The target is a bacterial BrnT family toxin.

Target sequence: MFHTLRWRQDRIAHIEQKHGVTQEEVEEAVFNDPYAILLRGPRSESRHDSYIYYLLGRTTGGRYLTVVLLDLGGGAALPVTARDMSQKERRQYKRRRK

Starting binder sequence: NPQFDIYLELDDQGRPILVVKSAAPELGREGRERFRQLVARLDGVPPAELAAKIARINAEFAAFSERYLARERRRRQ

Computed backbone of the complex, before any changes:
């Protein structure tokens, strides 16, 4: 769905420091997982005309990530954070693979 | 900017933004490491100098990418 990621440096640092997720892992989950699930979330507080999205995707190494993305329009998104999927999110992801 | 698939720009707050497109050519670990080294040069750069430094970094990475891709084309022939 998204074809472009726009990264702020503080978001790269946050994701690595808080969750142990690299920029490369996020890009793999967003761009390279044909089974990724994109879920629309709430309207952004910081950008009135934008929505937050939750992407459930796997890295090339098999890690299950939830990536929080701010929709910037035009197929571009800003990664806000990323973490390992919850148990509920893993179940949702695995059901879709059928 | 559209002619390159990995590059830097400034957002509307004057902050560096790293743009990565899904169509970016495969430069592997070598390309990712080269870009990280170039981006690290922005550390400590005053706001007034960011646009010029970003332009230099983008040009350096474009030149690297062109050489890398030309090398890969020759290997395939």
């Amino acid at each position: 769905m998204f074809h472009t990621l726009r990264w702020r440096q503080d978001r790269i640092a946050h994701i690595e420091q808080k969750h142990g997720v690299t920029q490369e892992e996020v890009e793999e989950a967003v761009f390279n997982d044909p089974y990724a699930i994109l879920l629309r979330g709430p309207r952004s507080e910081s950008r009135h005309d934008s929505y937050i999205y939750y992407l459930l995707g796997r890295t090339t190494g098999g890690r299950y990530l939830t990536v929080v993305l701010l929709d910037l329009g035009g197929g571009a998104a800003l990664p806000v954070t990323a973490r390992d999927m919850s148990q509920k999110e893993r179940r949702q992801y695995k059901r879709r693979r059928k | 900017n559209p002619q390159f698939d990995i590059y830097l720009e400034l957002d509307d707050q004057g902050r560096p933004i790293l743009v990565v497109k899904s169509a970016a050519p495969e430069l592997g670990r070598e390309g990712r490491e080269r870009f990280r080294q170039l981006v690290a040069r922005l550390d400590g750069v005053p706001p007034a100098e960011l646009a010029a430094k970003i332009a230099r970094i983008n040009a350096e990475f474009a030149a690297f990418s062109e050489r890398y891709l030309a090398r890969e084309r020759r290997r395939r022939q």

All structures and binding outcomes described here are computed predictions rather than measurements.

The first variant carries Lys21Val in the binder's second strand, where the lysine only grazes target His3, Thr4 and Phe31. Versus the starting design, it is predicted to be the weaker binder, so the starting design remains the current lead. Valine makes the same marginal contacts, which leaves the loss unexplained.

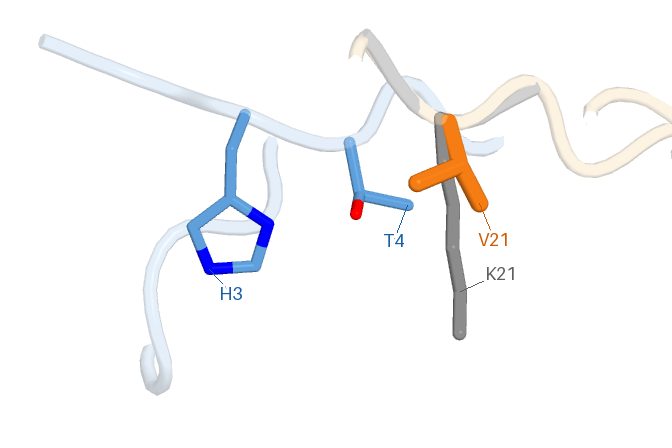
Binder Lys21Val, with the old side chain in gray, the new one in orange, and target His3 and Thr4 in blue. Each close-up shows one of several predicted models, with close polar atoms joined by dashes; the text goes by what most predictions agree on, which may be fewer bonds.

Val20Gln alters the neighboring strand residue, which forms a backbone hydrogen bond with target Leu5 and rests against target Glu27. Following this substitution, the target is expected to be bound far worse than by the current lead. Glutamine keeps both contacts, so the cost probably comes from fitting a longer, polar side chain into a site suited to a compact, nonpolar one.

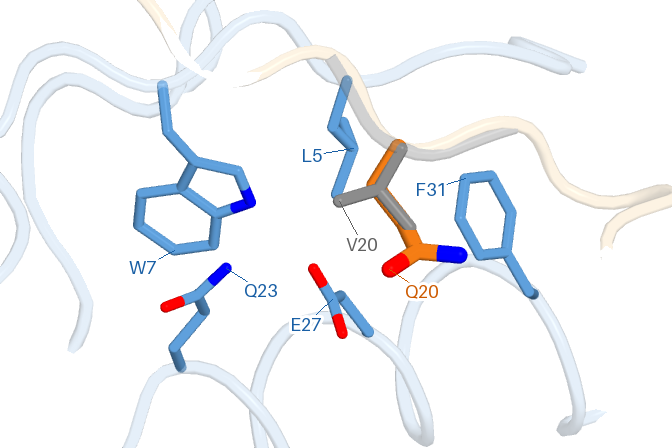
Binder Val20Gln beside target Leu5, Trp7, Gln23, Glu27 and Phe31.

In the same strand, Leu18Ile replaces a leucine that pairs with the backbone of target Trp7 and also lies against that residue. The modelled complex is more stable, and this variant becomes the current lead. Isoleucine keeps the hydrogen bond but loses the packing, and binder Ile17 draws away from target Arg8. The contacts do not explain the gain, though a β-branched side chain may steady the strand.

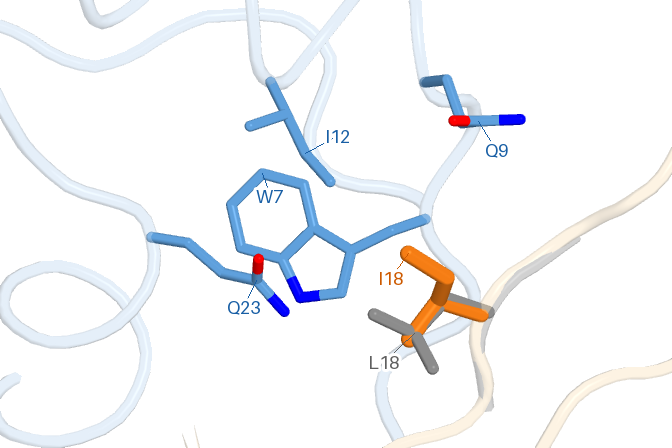
Binder Leu18Ile with target Trp7, Gln9, Ile12 and Gln23.

Val20Asp exchanges the binder valine that meets target Leu5 and Glu27 for an acidic residue. The change is predicted to hurt binding severely. Aspartate retains the backbone bond, adds packing against target Leu5 and hydrogen-bonds to target Trp7, but it brings a negative charge close to target Glu27. A salt bridge from binder Arg36 to target Glu24 is also lost. Repulsion and the cost of burying a polar group probably outweigh the added contacts.

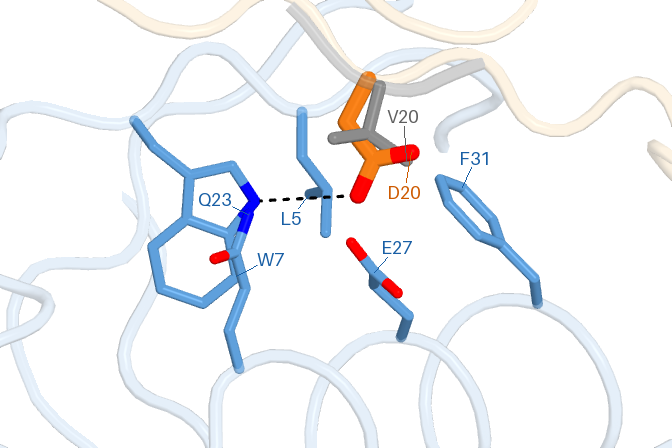
Binder Val20Asp among target Leu5, Trp7, Gln23, Glu27 and Phe31.

The next variant combines Glu9Tyr and Val19Trp. Binder Glu9, in the first strand, forms a salt bridge with target Arg6, while binder Val19 lightly brushes target Thr4, Leu5 and Arg6. In the model, the pair seems strongly unfavorable to binding. Tryptophan settles against target Thr4, but tyrosine hardly reaches the arginine. The missing salt bridge is a plausible cause, although its effect cannot be separated from that of the bulky tryptophan.

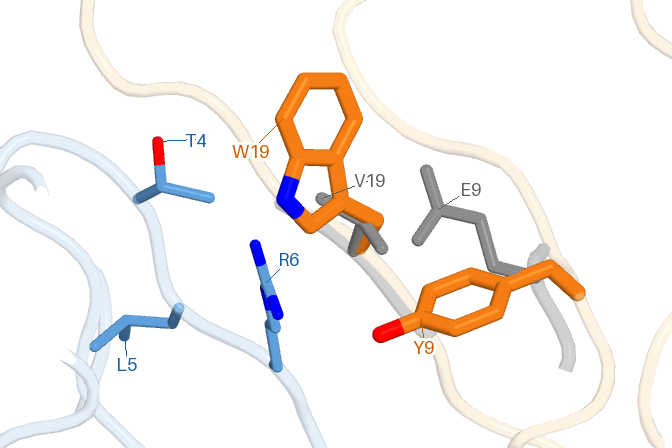
Binder Glu9Tyr and Val19Trp opposite target Thr4, Leu5 and Arg6.

Ser22Pro and Val39Arg are made together. Ser22, in the binder's first helix, shares a backbone hydrogen bond with target His3 and lies against both it and target Phe31; Val39, in the second helix, just reaches target Gln9. Versus the current lead, this variant is predicted to be much the weaker binder. Proline keeps the packing but loses the hydrogen bond, and arginine stays peripheral. Proline's rigid ring may distort the backbone here, but neither substitution is tested alone.

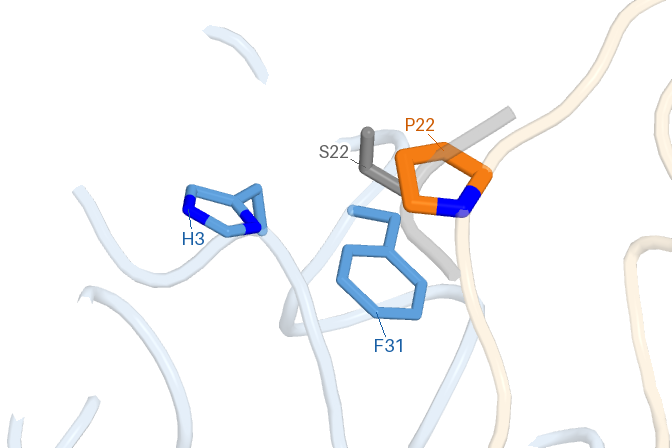
Binder Ser22Pro next to target His3 and Phe31.

Glu9Arg reverses the charge of the binder residue that pairs with target Arg6. Following this substitution, the target is expected to be bound less well than by the current lead. Two positive charges now sit close together where the salt bridge was, which suggests that an acidic side chain suits this position.

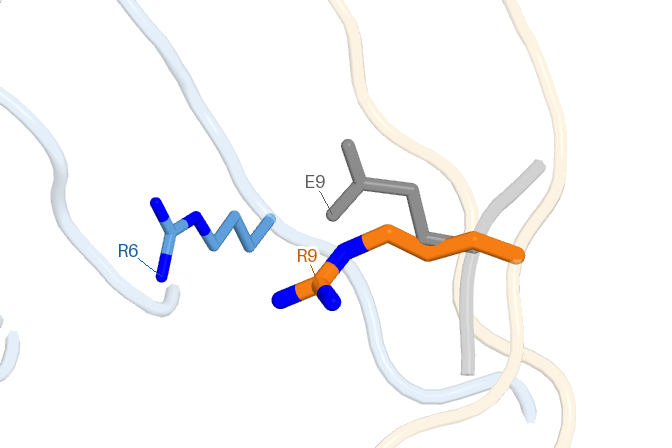
Binder Glu9Arg facing target Arg6.

Arg36Lys, in the binder's second helix, replaces an arginine that forms a salt bridge with target Glu24. The modelled complex is about equally stable, and the substitution is not carried forward. Lysine makes no lasting contact with the target, so this bridge appears to contribute little, perhaps because binder Arg32 can engage the same glutamate.

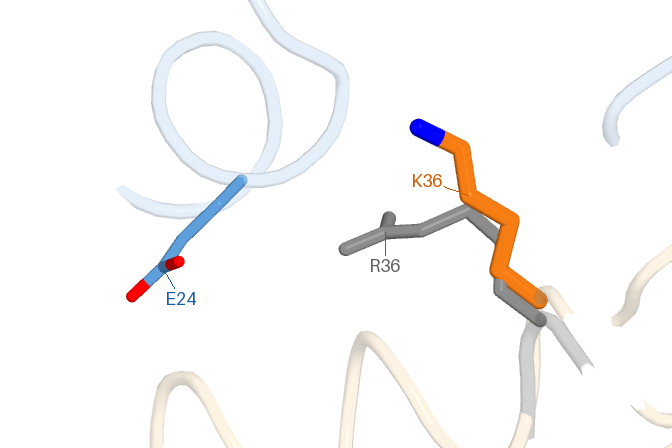
Binder Arg36Lys with target Glu24.

Ile18Tyr places an aromatic ring on the binder residue that pairs with the backbone of target Trp7. The change is computed to hurt binding greatly. Tyrosine keeps that pairing, presses against target Trp7, Gln9 and Ile12, and hydrogen-bonds to the glutamine, while binder Arg36 loses its salt bridge. Despite the extra contacts, the ring may be too large for the strand to sit comfortably.

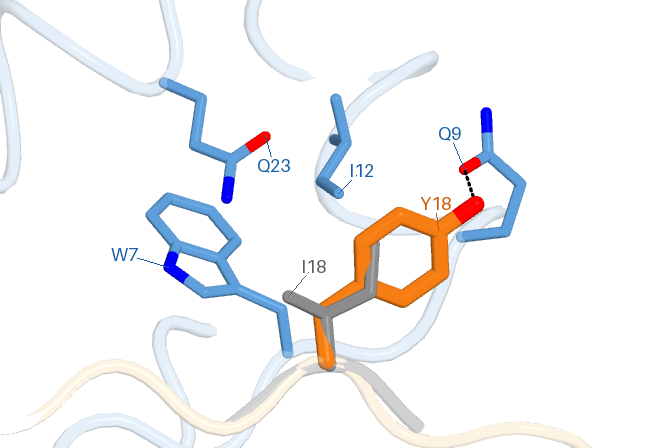
Binder Ile18Tyr beside target Trp7, Gln9, Ile12 and Gln23.

Lys21Leu returns to the binder lysine that skims target His3, Thr4 and Phe31. Placed in the current lead, it appears unfavorable to predicted binding. Leucine gains closer contact with target Thr4, so the contacts offer no explanation. Since both valine and leucine fare worse, lysine's charge or flexibility may matter.

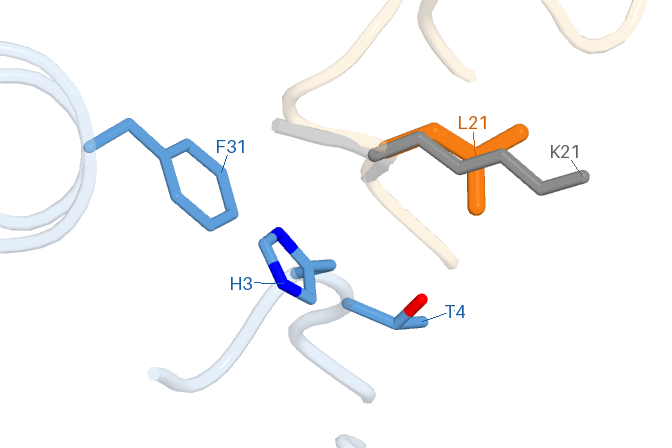
Binder Lys21Leu near target His3, Thr4 and Phe31.

Ser22Lys and Pro25Leu both fall in the binder's first helix. The serine touches target His3 and Phe31 and bonds to the histidine's backbone, whereas the proline has no persistent target contact. With both substitutions the modelled complex is more stable, and they join Leu18Ile in the current lead.

Lysine stays against target Phe31 but gives up the contacts with target His3. Leucine reaches across target Glu27, Glu28, Phe31 and Asn32, and binder Val19 and Val20 close up on target Arg6 and Trp7, respectively. The helical surface newly covered by leucine is a likely source of the gain, though no variant isolates it.

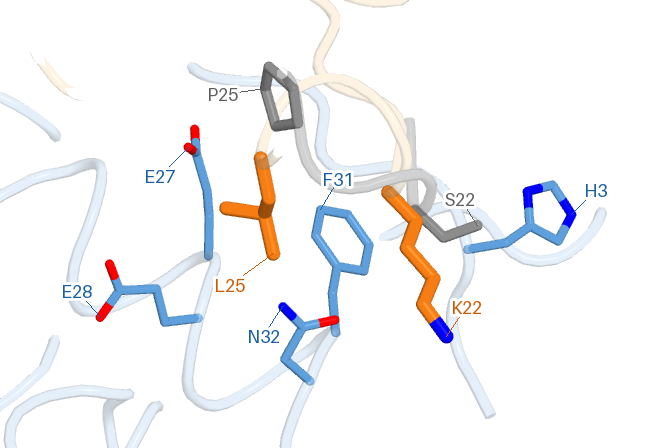
Binder Ser22Lys and Pro25Leu with target His3, Glu27, Glu28, Phe31 and Asn32.

Arg15Gly and Ile18Phe alter the binder's second strand, where the arginine sits near the like-charged target Arg8 and the isoleucine pairs with target Trp7. Following these substitutions, the target is expected to be bound worse than by the current lead. Glycine removes the charge opposition and phenylalanine lies against target Trp7, Gln9 and Ile12, but binder Val20 loses its packing with the tryptophan. As with tyrosine, the ring may crowd this site, although glycine could also loosen the strand.

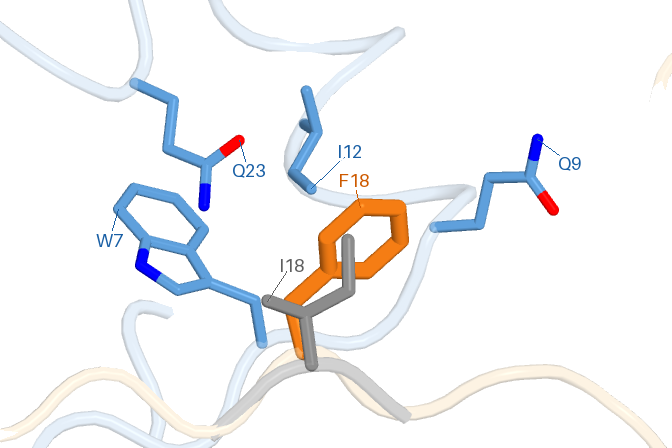
Binder Ile18Phe among target Trp7, Gln9, Ile12 and Gln23.

Gly28Tyr changes a binder loop residue that has no regular contact with the target. The computed complex is less stable. Tyrosine does not engage the target either; elsewhere, binder Val19 loosens from target Arg6, binder Arg15 meets target Arg8, and binder Lys22 bonds to the backbone of target His3. These mixed shifts give no clear reason, but the loop may need glycine's conformational freedom.

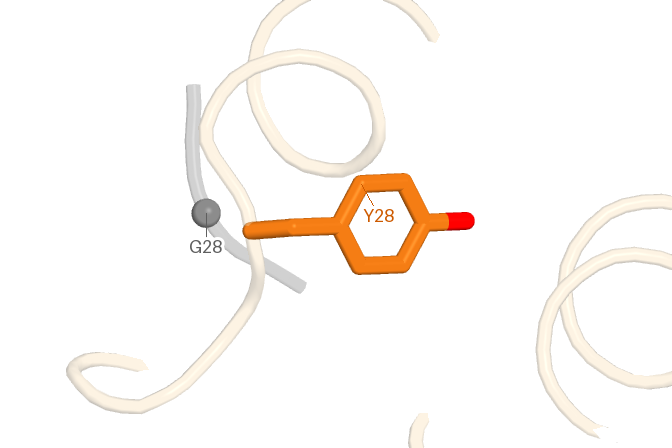
Binder Gly28Tyr, with the old binder laid onto the new pose and no target residue close enough to draw.

Phe4Ala trims another binder loop residue that does not engage the target. The change is predicted to help binding and is added to the current lead. Alanine likewise makes no contact. The backbone bond between binder Lys22 and target His3 appears, but it also does so in the two preceding variants, so the contacts alone do not account for the improvement.

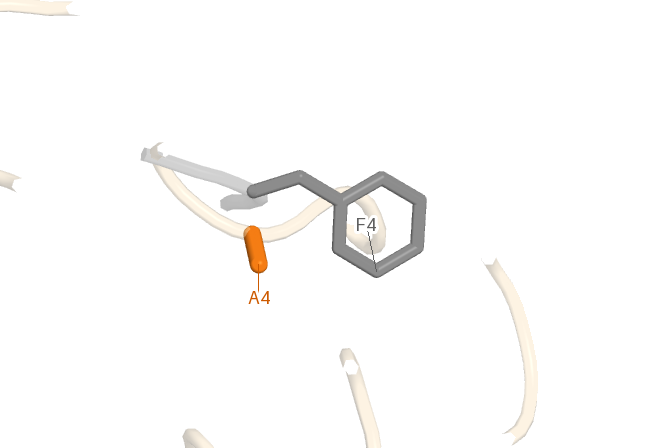
Binder Phe4Ala, with no target residue near enough to be shown.

Lys22Ile replaces the binder lysine that now bonds to target His3 and rests on target Phe31. In the model it seems inconsequential for binding, and lysine is retained. Isoleucine preserves both interactions, suggesting that the positive charge is not needed here.

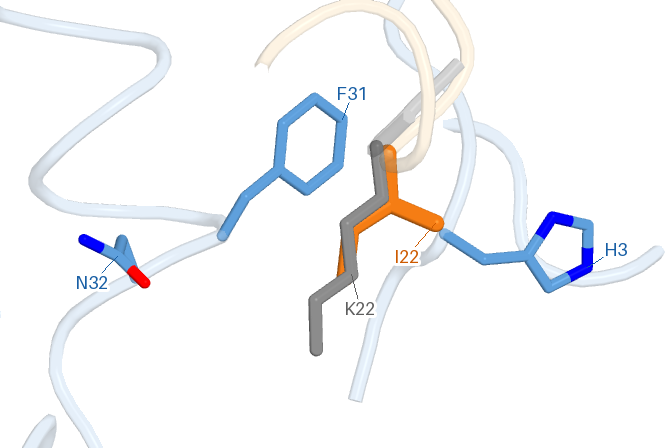
Binder Lys22Ile beside target His3, Phe31 and Asn32.

Arg15Ala and Pro16Lys change adjacent residues of the binder's second strand, the first close to target Arg8 and the second in faint contact with target Gln9. Versus the current lead, this variant is predicted to be about as good a binder, and it is not adopted. Alanine relieves the meeting of like charges and lysine lies against the glutamine, so these effects are presumably small or offset by other costs.

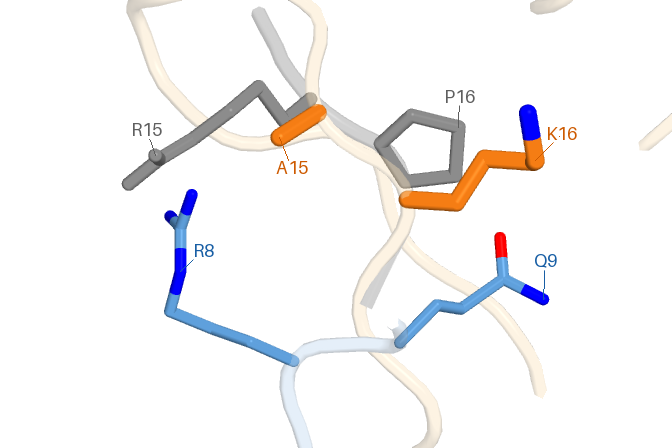
Binder Arg15Ala and Pro16Lys with target Arg8 and Gln9.

The best design overall carries Phe4Ala, Leu18Ile, Ser22Lys and Pro25Leu. It is predicted to bind far better than the starting design, and its interface is modelled with confidence.

Final binder sequence: NPQADIYLELDDQGRPIIVVKKAALELGREGRERFRQLVARLDGVPPAELAAKIARINAEFAAFSERYLARERRRRQ

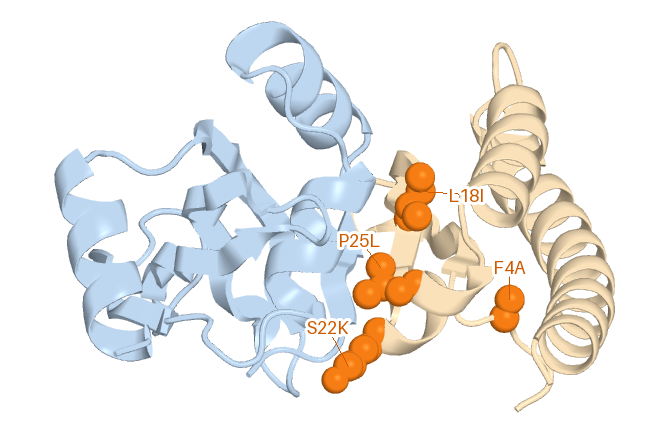
The final complex, with the target in pale blue, the binder in pale orange and the side chains that differ from the start as orange spheres.

The predictions favor a binder strand that pairs with the backbone of target Leu5 and Trp7 through compact, nonpolar, β-branched residues, namely Val20 and Ile18, with binder Ile17 and Val19 packing around target Arg6. Binder position 22 extends the pairing to target His3 and covers target Phe31, with either lysine or isoleucine. Binder Leu25, introduced alongside Lys22, covers the target helix from Glu27 to Asn32.

Among charged residues, the predictions favor glutamate at binder position 9, opposite target Arg6. Binder Arg32 bridges to target Glu24 and Glu27 but is never varied, while the bridge from binder Arg36 appears dispensable. For less evident reasons, the binder also does better with Ala4, Lys21 and Gly28. The predictions argue against polar or acidic side chains at binder position 20, aromatic rings at 18, a positive charge at 9, aliphatic replacements at 21 and, more tentatively, proline at 22.